# Antibody Fv substitutions against a Weissella MmcQ/YjbR protein

The target was a MmcQ/YjbR family DNA-binding protein from Weissella.

Target sequence: MSSDELMILVEDTIKAKLVYPFNAGNMHSKIIYHVYENERNDKMIAMVYEVKNKVYINLKLTPEHVDQVVEIAGVSRGFHMSKRHWVTIDINNTDVSQAELVKMLHESERLIANF

Starting Fv, with heavy (HC) and light (LC) chains each numbered sequentially: VH: EVKLEESGGGLVQPGGSMKLSCAASGFGYKAGYLDWVRQSPEKGLEWVAEIFSTRVIVAIHYAESVKGRFTVSRDDSKSSVYLQMNSLRAEDTGIYYCSGIVGEYWGQGTLVTVSA VL: QVVLTQSPGIMSASPGEKVTITCSASSSVHFFYWFQQKPGTSPKLWIYSARILESGVPARFRGSGSGTSYSLTISRMEAEDAATYYCQQSGKKPLTFGGGTKLEIK

Structure prediction before any mutation:
């Protein structure tokens, strides 16, 4: 799955706006971070990025669910965000299926919507 | 608001065929995870099949008990998913639901009775 | 495939009584849900991610557990809580449900 295909999956799964807070304006980062925010409260739901030919997605889960899913190959605690509430998935090197990814995206969306 | 509505159930003899429809409305896009789930007094809730789709990718999986006999398809122009059931058996009798987005949405169900 | 075993199969509780329903998995699971179903209706998602109450679910409900052992607790039984409760796992193919727990009001 390419980063473009992953972005299509995210856009088809959750209602969010795509923003570039780490790449717009002052160009501080060489890595393109595709950030999906809740349209009403502007909080991050998901982030898609590519590093060294690996495609990653960051998602919010409950702390207990984070503790469970980091046991899955290719899932680690969140990069650049709270390690208690966020996970990072190496999407092409994980045992997480696309159906499971959709469920995790919906969980992140729901957790963020409740702010 | 997302709504799911099943149709196409009824009485059928063993060895017969039937096609169920799941009409989906209120989706802003067509990507998602949709399951066929059936319910009987003997087995309770039993997963039958899933369809995962994006605008270009469709992945379909079946329960072992129905593999080779049931086929899932979709028609995006009608916002519908179908379950074609062939070589029906008495144990396929039950209420068939379509269910979407991690069980967040369920239709009302359609009764399938397989009886001689 | 993962077998979910619910206990008890049937129980009765008086109004105000604490209720606990358990669901045991044959192997560790990563995605876990509870559904409520009343006669003549379709199942409703009740608790997702093992512990998060779906919108509109009364605060007297609680989900807990991880790995192979999960529970649904009602702190004080109400008449409207009489229903059948199903656990479900995903993340281990195929997707499976427990056999259900029928909860009746005394």
């Amino acid at each position: 799955m390419s980063s473009d295909e992953l972005m299509i999956l995210v856009e088809d799964t959750i209602k969010a706006k795509l923003v570039y807070p780490f790449n717009a304006g002052n160009m501080h980062s060489k890595i393109i971070y595709h950030v999906y925010e809740n349209e009403r409260n502007d909080k991050m739901i998901a982030m898609v990025y590519e590093v060294k030919n690996k495609v990653y997605i960051n998602l919010k889960l409950t702390p207990e669910h984070v503790d469970q899913v980091v046991e899955i190959a290719g899932v680690s605690r969140g990069f650049h965000m709270s390690k208690r509430h966020w996970v990072t998935i190496d999407i092409n090197n994980t045992d997480v299926s696309q159906a499971e990814l959709v469920k995790m995206l919906h969980e992140s969306e729901r957790l963020i919507a409740n702010f | 608001e997302v709504k799911l509505e099943e149709s196409g159930g009824g009485l059928v003899q063993p060895g017969g065929s039937m096609k169920l429809s799941c009409a989906a409305s209120g989706f802003g896009y067509k990507a998602g995870y949709l399951d066929w789930v059936r319910q009987s007094p003997e087995k309770g809730l039993e997963w039958v099949a899933e369809i995962f789709s994006t605008r270009v990718i469709v992945a379909i999986h079946y329960a072992e008990s129905v593999k080779g006999r049931f086929t899932v398809s979709r028609d995006d122009s009608k916002s519908s998913v179908y379950l074609q059931m062939n070589s029906l058996r008495a144990e396929d009798t039950g209420i068939y639901y379509c269910s979407g987005i991690v069980g967040e949405y369920w239709g009302q169900g359609t009764l399938v009775t397989v009886s001689a | 495939q993962v077998v979910l075993t619910q206990s008890p199969g049937i129980m009765s509780a008086s109004p105000g009584e604490k209720v606990t329903i358990t669901c045991s998995a044959s192997s560790s699971v990563h995605f876990f849900y509870w559904f409520q179903q009343k006669p003549g209706t379709s199942p409703k998602l009740w608790i997702y991610s093992a512990r998060i109450l779906e919108s509109g679910v009364p605060a007297r409900f609680r989900g807990s557990g991880s790995g192979t052992s999960y529970s649904l607790t009602i702190s004080r039984m109400e008449a409207e809580d009489a229903a059948t409760y199903y656990c479900q796992q995903s993340g281990k193919k195929p997707l499976t449900f427990g056999g259900g727990t029928k909860l009746e009001i005394k």

All structures and changes in binding came from computation, not experiment.

## HC loops and LC CDR-L1

With HC Y29H and LC H30Y, I52V and L95Y, predicted affinity roughly matched that of the starting design, which remained the reference. HC H29 lost the packing on target T13, while LC V52 kept target T62 and added L111. LC Y30 preserved the contacts with target H65 and I72, and LC Y95, like the leucine, only grazed target K103.

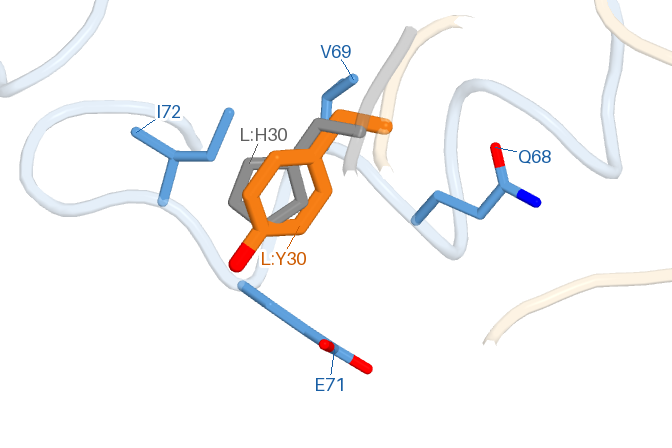
LC H30Y near target Q68, V69, E71 and I72, with the old side chain gray, the new one orange and target residues blue. In every panel, a dashed line is a polar contact in that particular model; a bond that most other predictions lack is treated as absent in the text.

The HC A31K and R55N pair severely hurt predicted binding, and the mutant could not be placed reliably. In the reference, HC A31 lay against target D12, and HC R55 formed salt bridges with target E11 and D12. Removing that charge pairing, or crowding the site with lysine, may have been responsible.

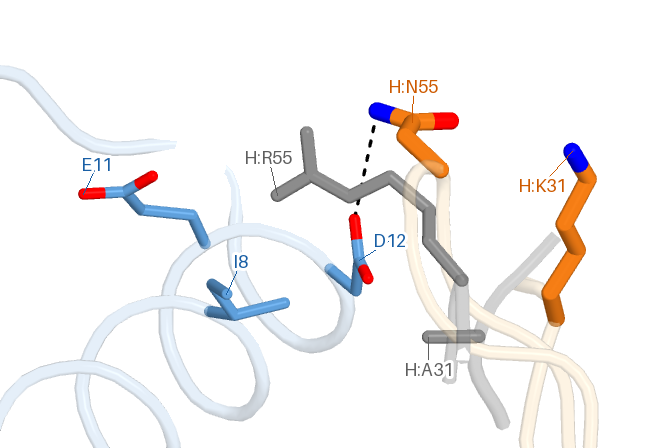
HC R55N and A31K beside target I8, E11 and D12.

Incorporating LC F31Y and G91P sharply reduced computed affinity and left the binding mode uncertain. LC F31 had rested on target H65, E100 and M104, with LC G91 at the edge of E100. The added hydroxyl may have fitted poorly, or proline may have distorted CDR-L3.

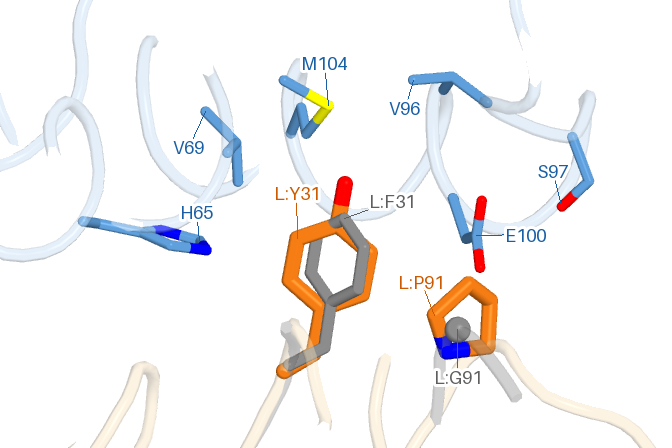
LC F31Y and G91P, overlaid on the reference pose, near target H65, E100 and M104.

Once HC I101V was introduced, the modelled interaction weakened, and no dependable pose emerged. The isoleucine had packed against target H106. Valine is a carbon shorter and presumably covered the histidine ring less well.

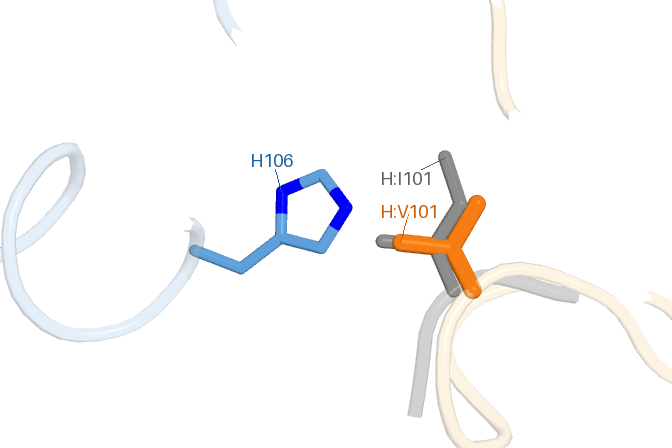
HC I101V next to target H106.

LC H30R was predicted to improve binding, and this mutant became the reference. Arginine retained the backbone hydrogen bond to target H65 and the packing on I72, and added a salt bridge with E100. Its length and positive charge likely suited a carboxylate that histidine had not engaged. Elsewhere, LC Y48 gained packing on target H106 and hydrogen bonds to the backbone of K103 and E107.

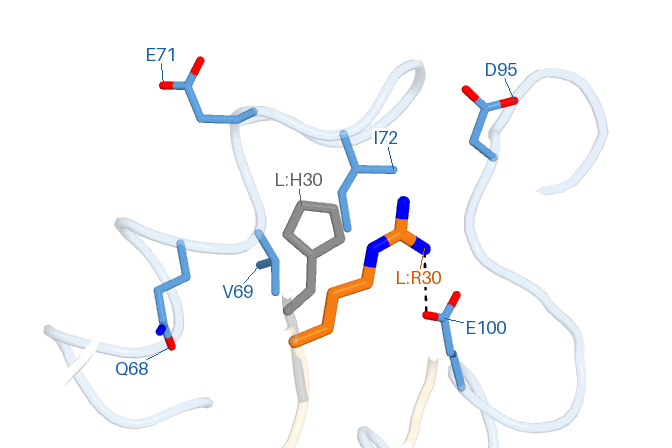
LC H30R among target Q68, I72, D95 and E100.

## The LC CDR-L2 region and HC CDR-H1

LC R51A with E54H was expected to weaken the complex. Alanine gave up the arginine's contact with target E64, and histidine replaced a salt bridge to target R110 with a hydrogen bond. The new LC Y48 contacts also disappeared. Both substitutions removed a charge complementary to the target, a plausible cause of the loss.

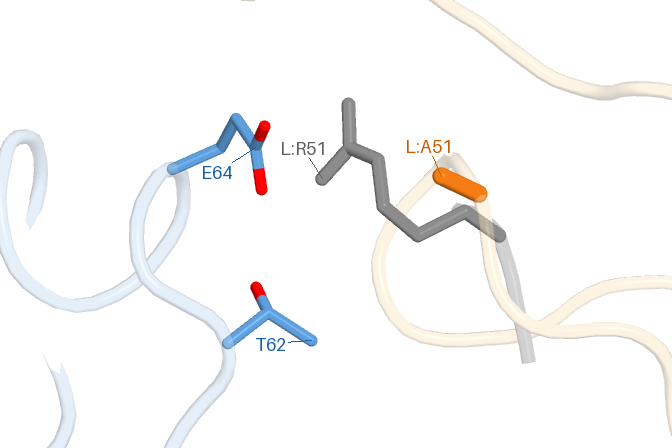
LC R51A near target T62 and E64.

After HC Y29R and LC Y48W, the binder showed a large predicted gain in affinity, and both were carried into the reference. HC R29 exchanged packing on target T13 for a salt bridge with D12, while HC Y33 gained a hydrogen bond to T13. LC W48, a framework residue, lost the tyrosine's hydrogen bonds to the target backbone but lay against R110 and L111. Charge pairing and a broader aromatic surface could each have contributed.

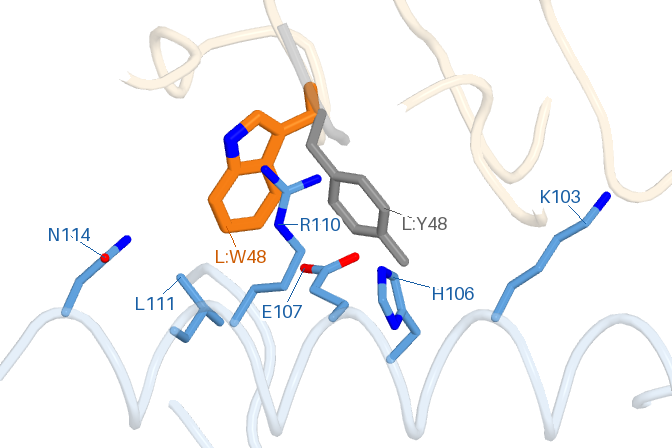
LC Y48W beside target H106, E107, R110 and L111.

## HC CDR-H2, CDR-H3 and the surrounding loops

The combination of HC F52D with LC R30S, W48F and G91D greatly hurt predicted binding. HC D52 scarcely reached target A99, on which phenylalanine had packed, and LC F48 contacted target H106, E107 and R110 but not L111. LC S30 lost the salt bridge to target E100, while LC D91 brought a negative charge near that glutamate, possibly turning attraction into repulsion.

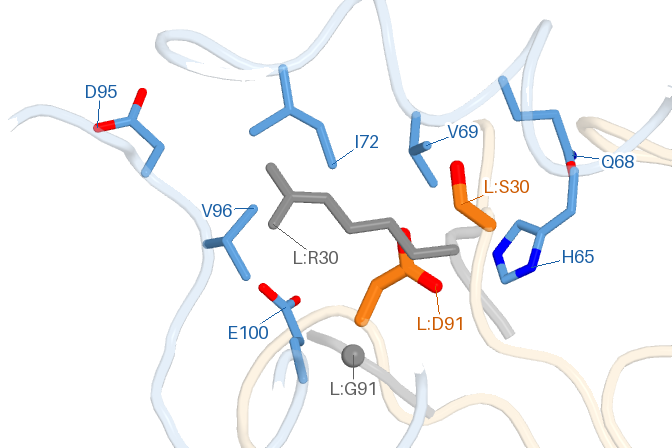
LC R30S and G91D near target H65, I72, D95 and E100.

Incorporating HC R29H, T54E and I57T with LC L95Q markedly reduced modelled affinity. The pose shifted, and none of the new residues held a stable contact. The HC R29 salt bridge to target D12 was lost, as was the packing of HC T54 and I57 on target L9. Glutamate was probably ill suited to a site between a leucine and an aspartate, although its effect was not isolated.

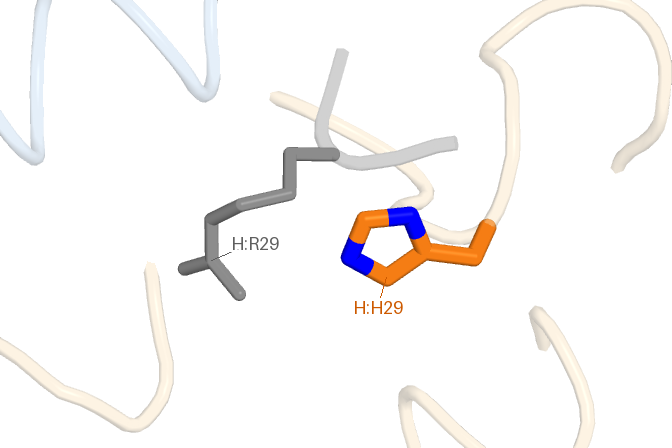
HC R29H, with the reference binder overlaid on the new pose.

Once HC I101V and LC V29P were introduced, the computed interaction weakened greatly. HC V101 still touched target H106 but no longer V102, and HC Y33 lost its hydrogen bond to target T13 and its packing on V102. LC P29 kept the backbone hydrogen bond to target Q68. The result agreed with the earlier loss from HC I101V alone, and loop strain from proline may have added to it.

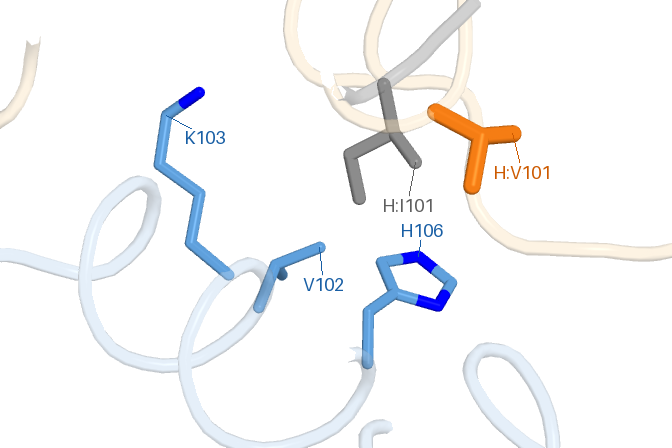
HC I101V beside target V102, K103 and H106.

LC V29F with S90R was predicted to impair binding. The backbone hydrogen bond from LC V29 to target Q68 vanished, along with the bond from LC S90 to target K103, and the binder shifted. Neither larger residue found a lasting partner, suggesting limited room or, for arginine, repulsion by the lysine.

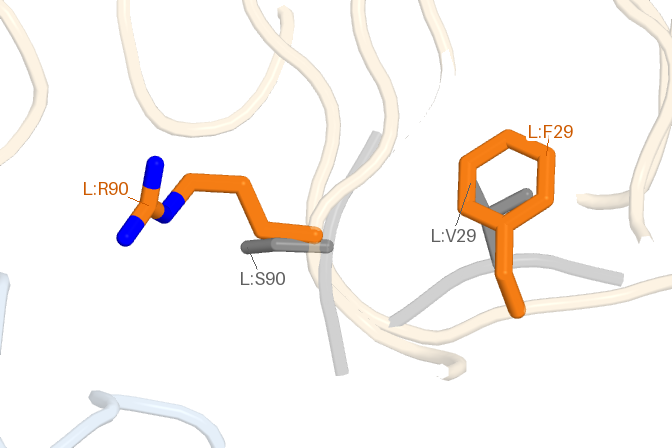
LC V29F and S90R, with the reference binder overlaid on the new pose.

HC F52W with LC R51K was expected to weaken the complex. Tryptophan packed on target A99 as phenylalanine had, whereas lysine failed to keep the arginine's salt bridge with target E64. Positive charge alone may therefore have been insufficient at LC 51, where arginine offered greater reach and a broader hydrogen-bonding group.

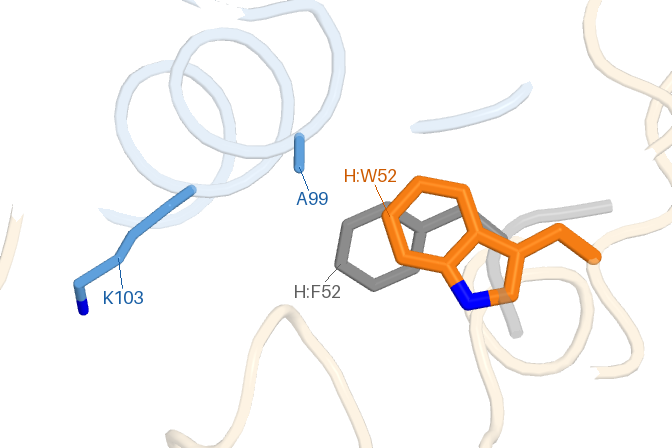
HC F52W near target A99 and K103.

After HC F52L, V102T, G103F and E104R, the mutant showed a predicted gain in affinity and became the reference. HC L52 packed on target Q98 and V102 instead of A99. HC T102 kept the valine's packing on target H106 and added a hydrogen bond to it, along with packing on K103 and a backbone hydrogen bond to R110. HC F103, like the glycine, made no persistent contact.

HC R104 gave up the glutamate's hydrogen bond to target H106 and lay against the like-charged R110, which lost its salt bridge to LC E54. The new packing and hydrogen bonds may have outweighed these costs, but no single substitution could be credited.

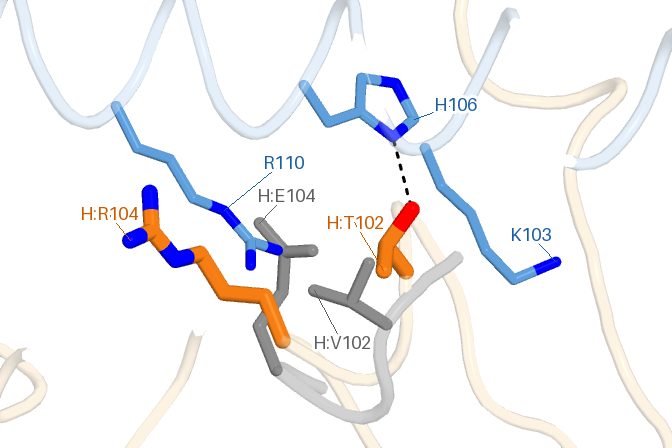
HC V102T and E104R beside target K103, H106 and R110.

## HC CDR-H1 and LC positions 29, 48 and 49

The combination of HC R29P and Y33R with LC V29I and S49N badly hurt predicted binding and yielded no reliable pose. Proline could not reproduce the HC R29 salt bridge to target D12. The contacts of HC Y33 with target T13 and V102 were also at risk, as were the hydrogen bonds from LC S49 to target T62 and E107. LC V29 had only brushed target Q68.

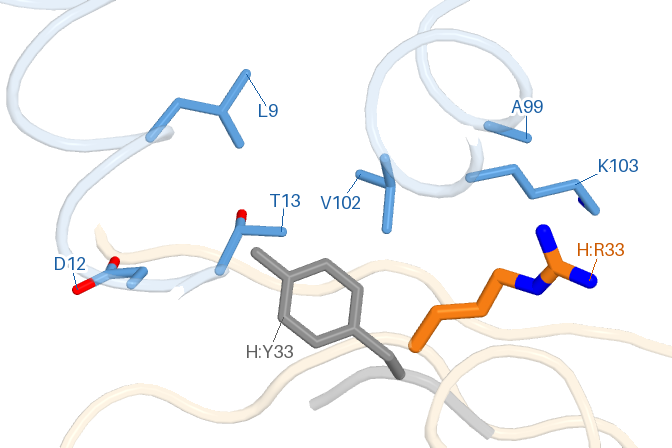
HC Y33R, overlaid on the reference pose, near target L9, T13, V102 and K103.

Incorporating LC W48Y alone reduced predicted affinity, so tryptophan was retained. Tyrosine kept the contact with target R110 and hydrogen-bonded to N114, but lost the packing on E107 and L111. LC S49 also lost its bond to target T62. This reversion isolated a benefit of tryptophan, most likely its wider coverage of the helix.

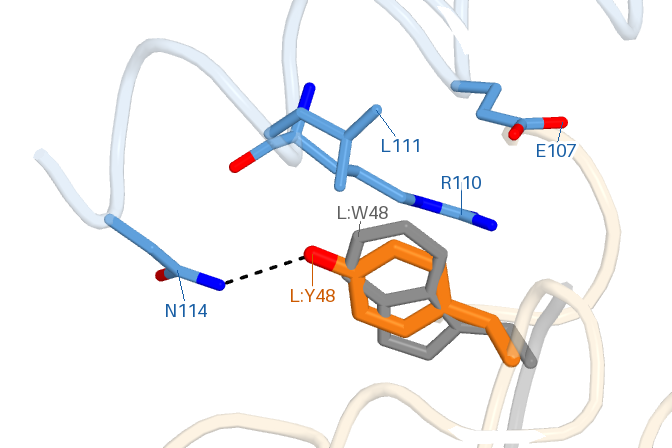
LC W48Y beside target E107, R110, L111 and N114.

## The whole interface

The best design carried HC Y29R, F52L, V102T, G103F and E104R with LC H30R and Y48W. It was predicted to bind far better than the starting Fv, through a confidently modelled interface.

Final sequence: VH: EVKLEESGGGLVQPGGSMKLSCAASGFGRKAGYLDWVRQSPEKGLEWVAEILSTRVIVAIHYAESVKGRFTVSRDDSKSSVYLQMNSLRAEDTGIYYCSGITFRYWGQGTLVTVSA VL: QVVLTQSPGIMSASPGEKVTITCSASSSVRFFYWFQQKPGTSPKLWIWSARILESGVPARFRGSGSGTSYSLTISRMEAEDAATYYCQQSGKKPLTFGGGTKLEIK

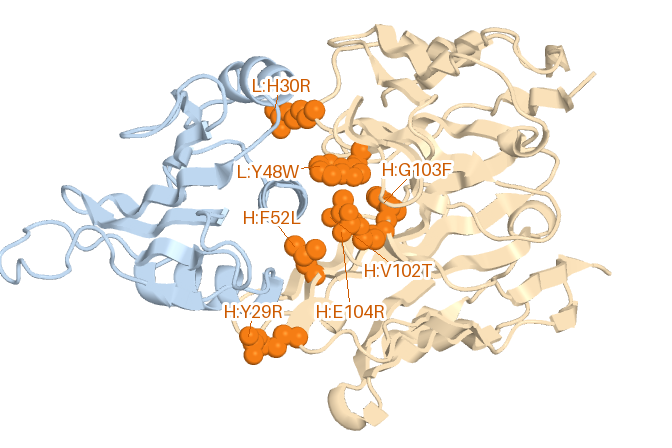
The final complex, with the target pale blue, the binder pale orange and side chains that differ from the start as orange spheres.

The predictions favored arginines facing the target's acidic residues: HC R29 and R55 at D12, LC R30 at E100, and LC R51 at E64. They also favored a broad aromatic side chain at LC 48 against target E107, R110 and L111, and isoleucine over valine at HC 101 against target H106. Single substitutions supported LC R30, LC W48 and HC I101, while the other preferences were inferred from combined mutants.

Around these positions, the favored design kept aromatic rings at HC Y33, on target T13 and V102, and at LC F31, on target H65 and M104. Aliphatic HC L52 and I57 together covered target L9, Q98 and V102. Small hydroxyl residues supplied hydrogen bonds, from HC T102 to target H106 and from LC S49 to target T62 and E107.

The predictions disfavored mutants that removed the salt-bridging arginines, even for lysine at LC 51, or that placed acids near target D12 or E100. Mutants carrying new loop prolines, or bulky residues at LC 29 and 90, also fared poorly.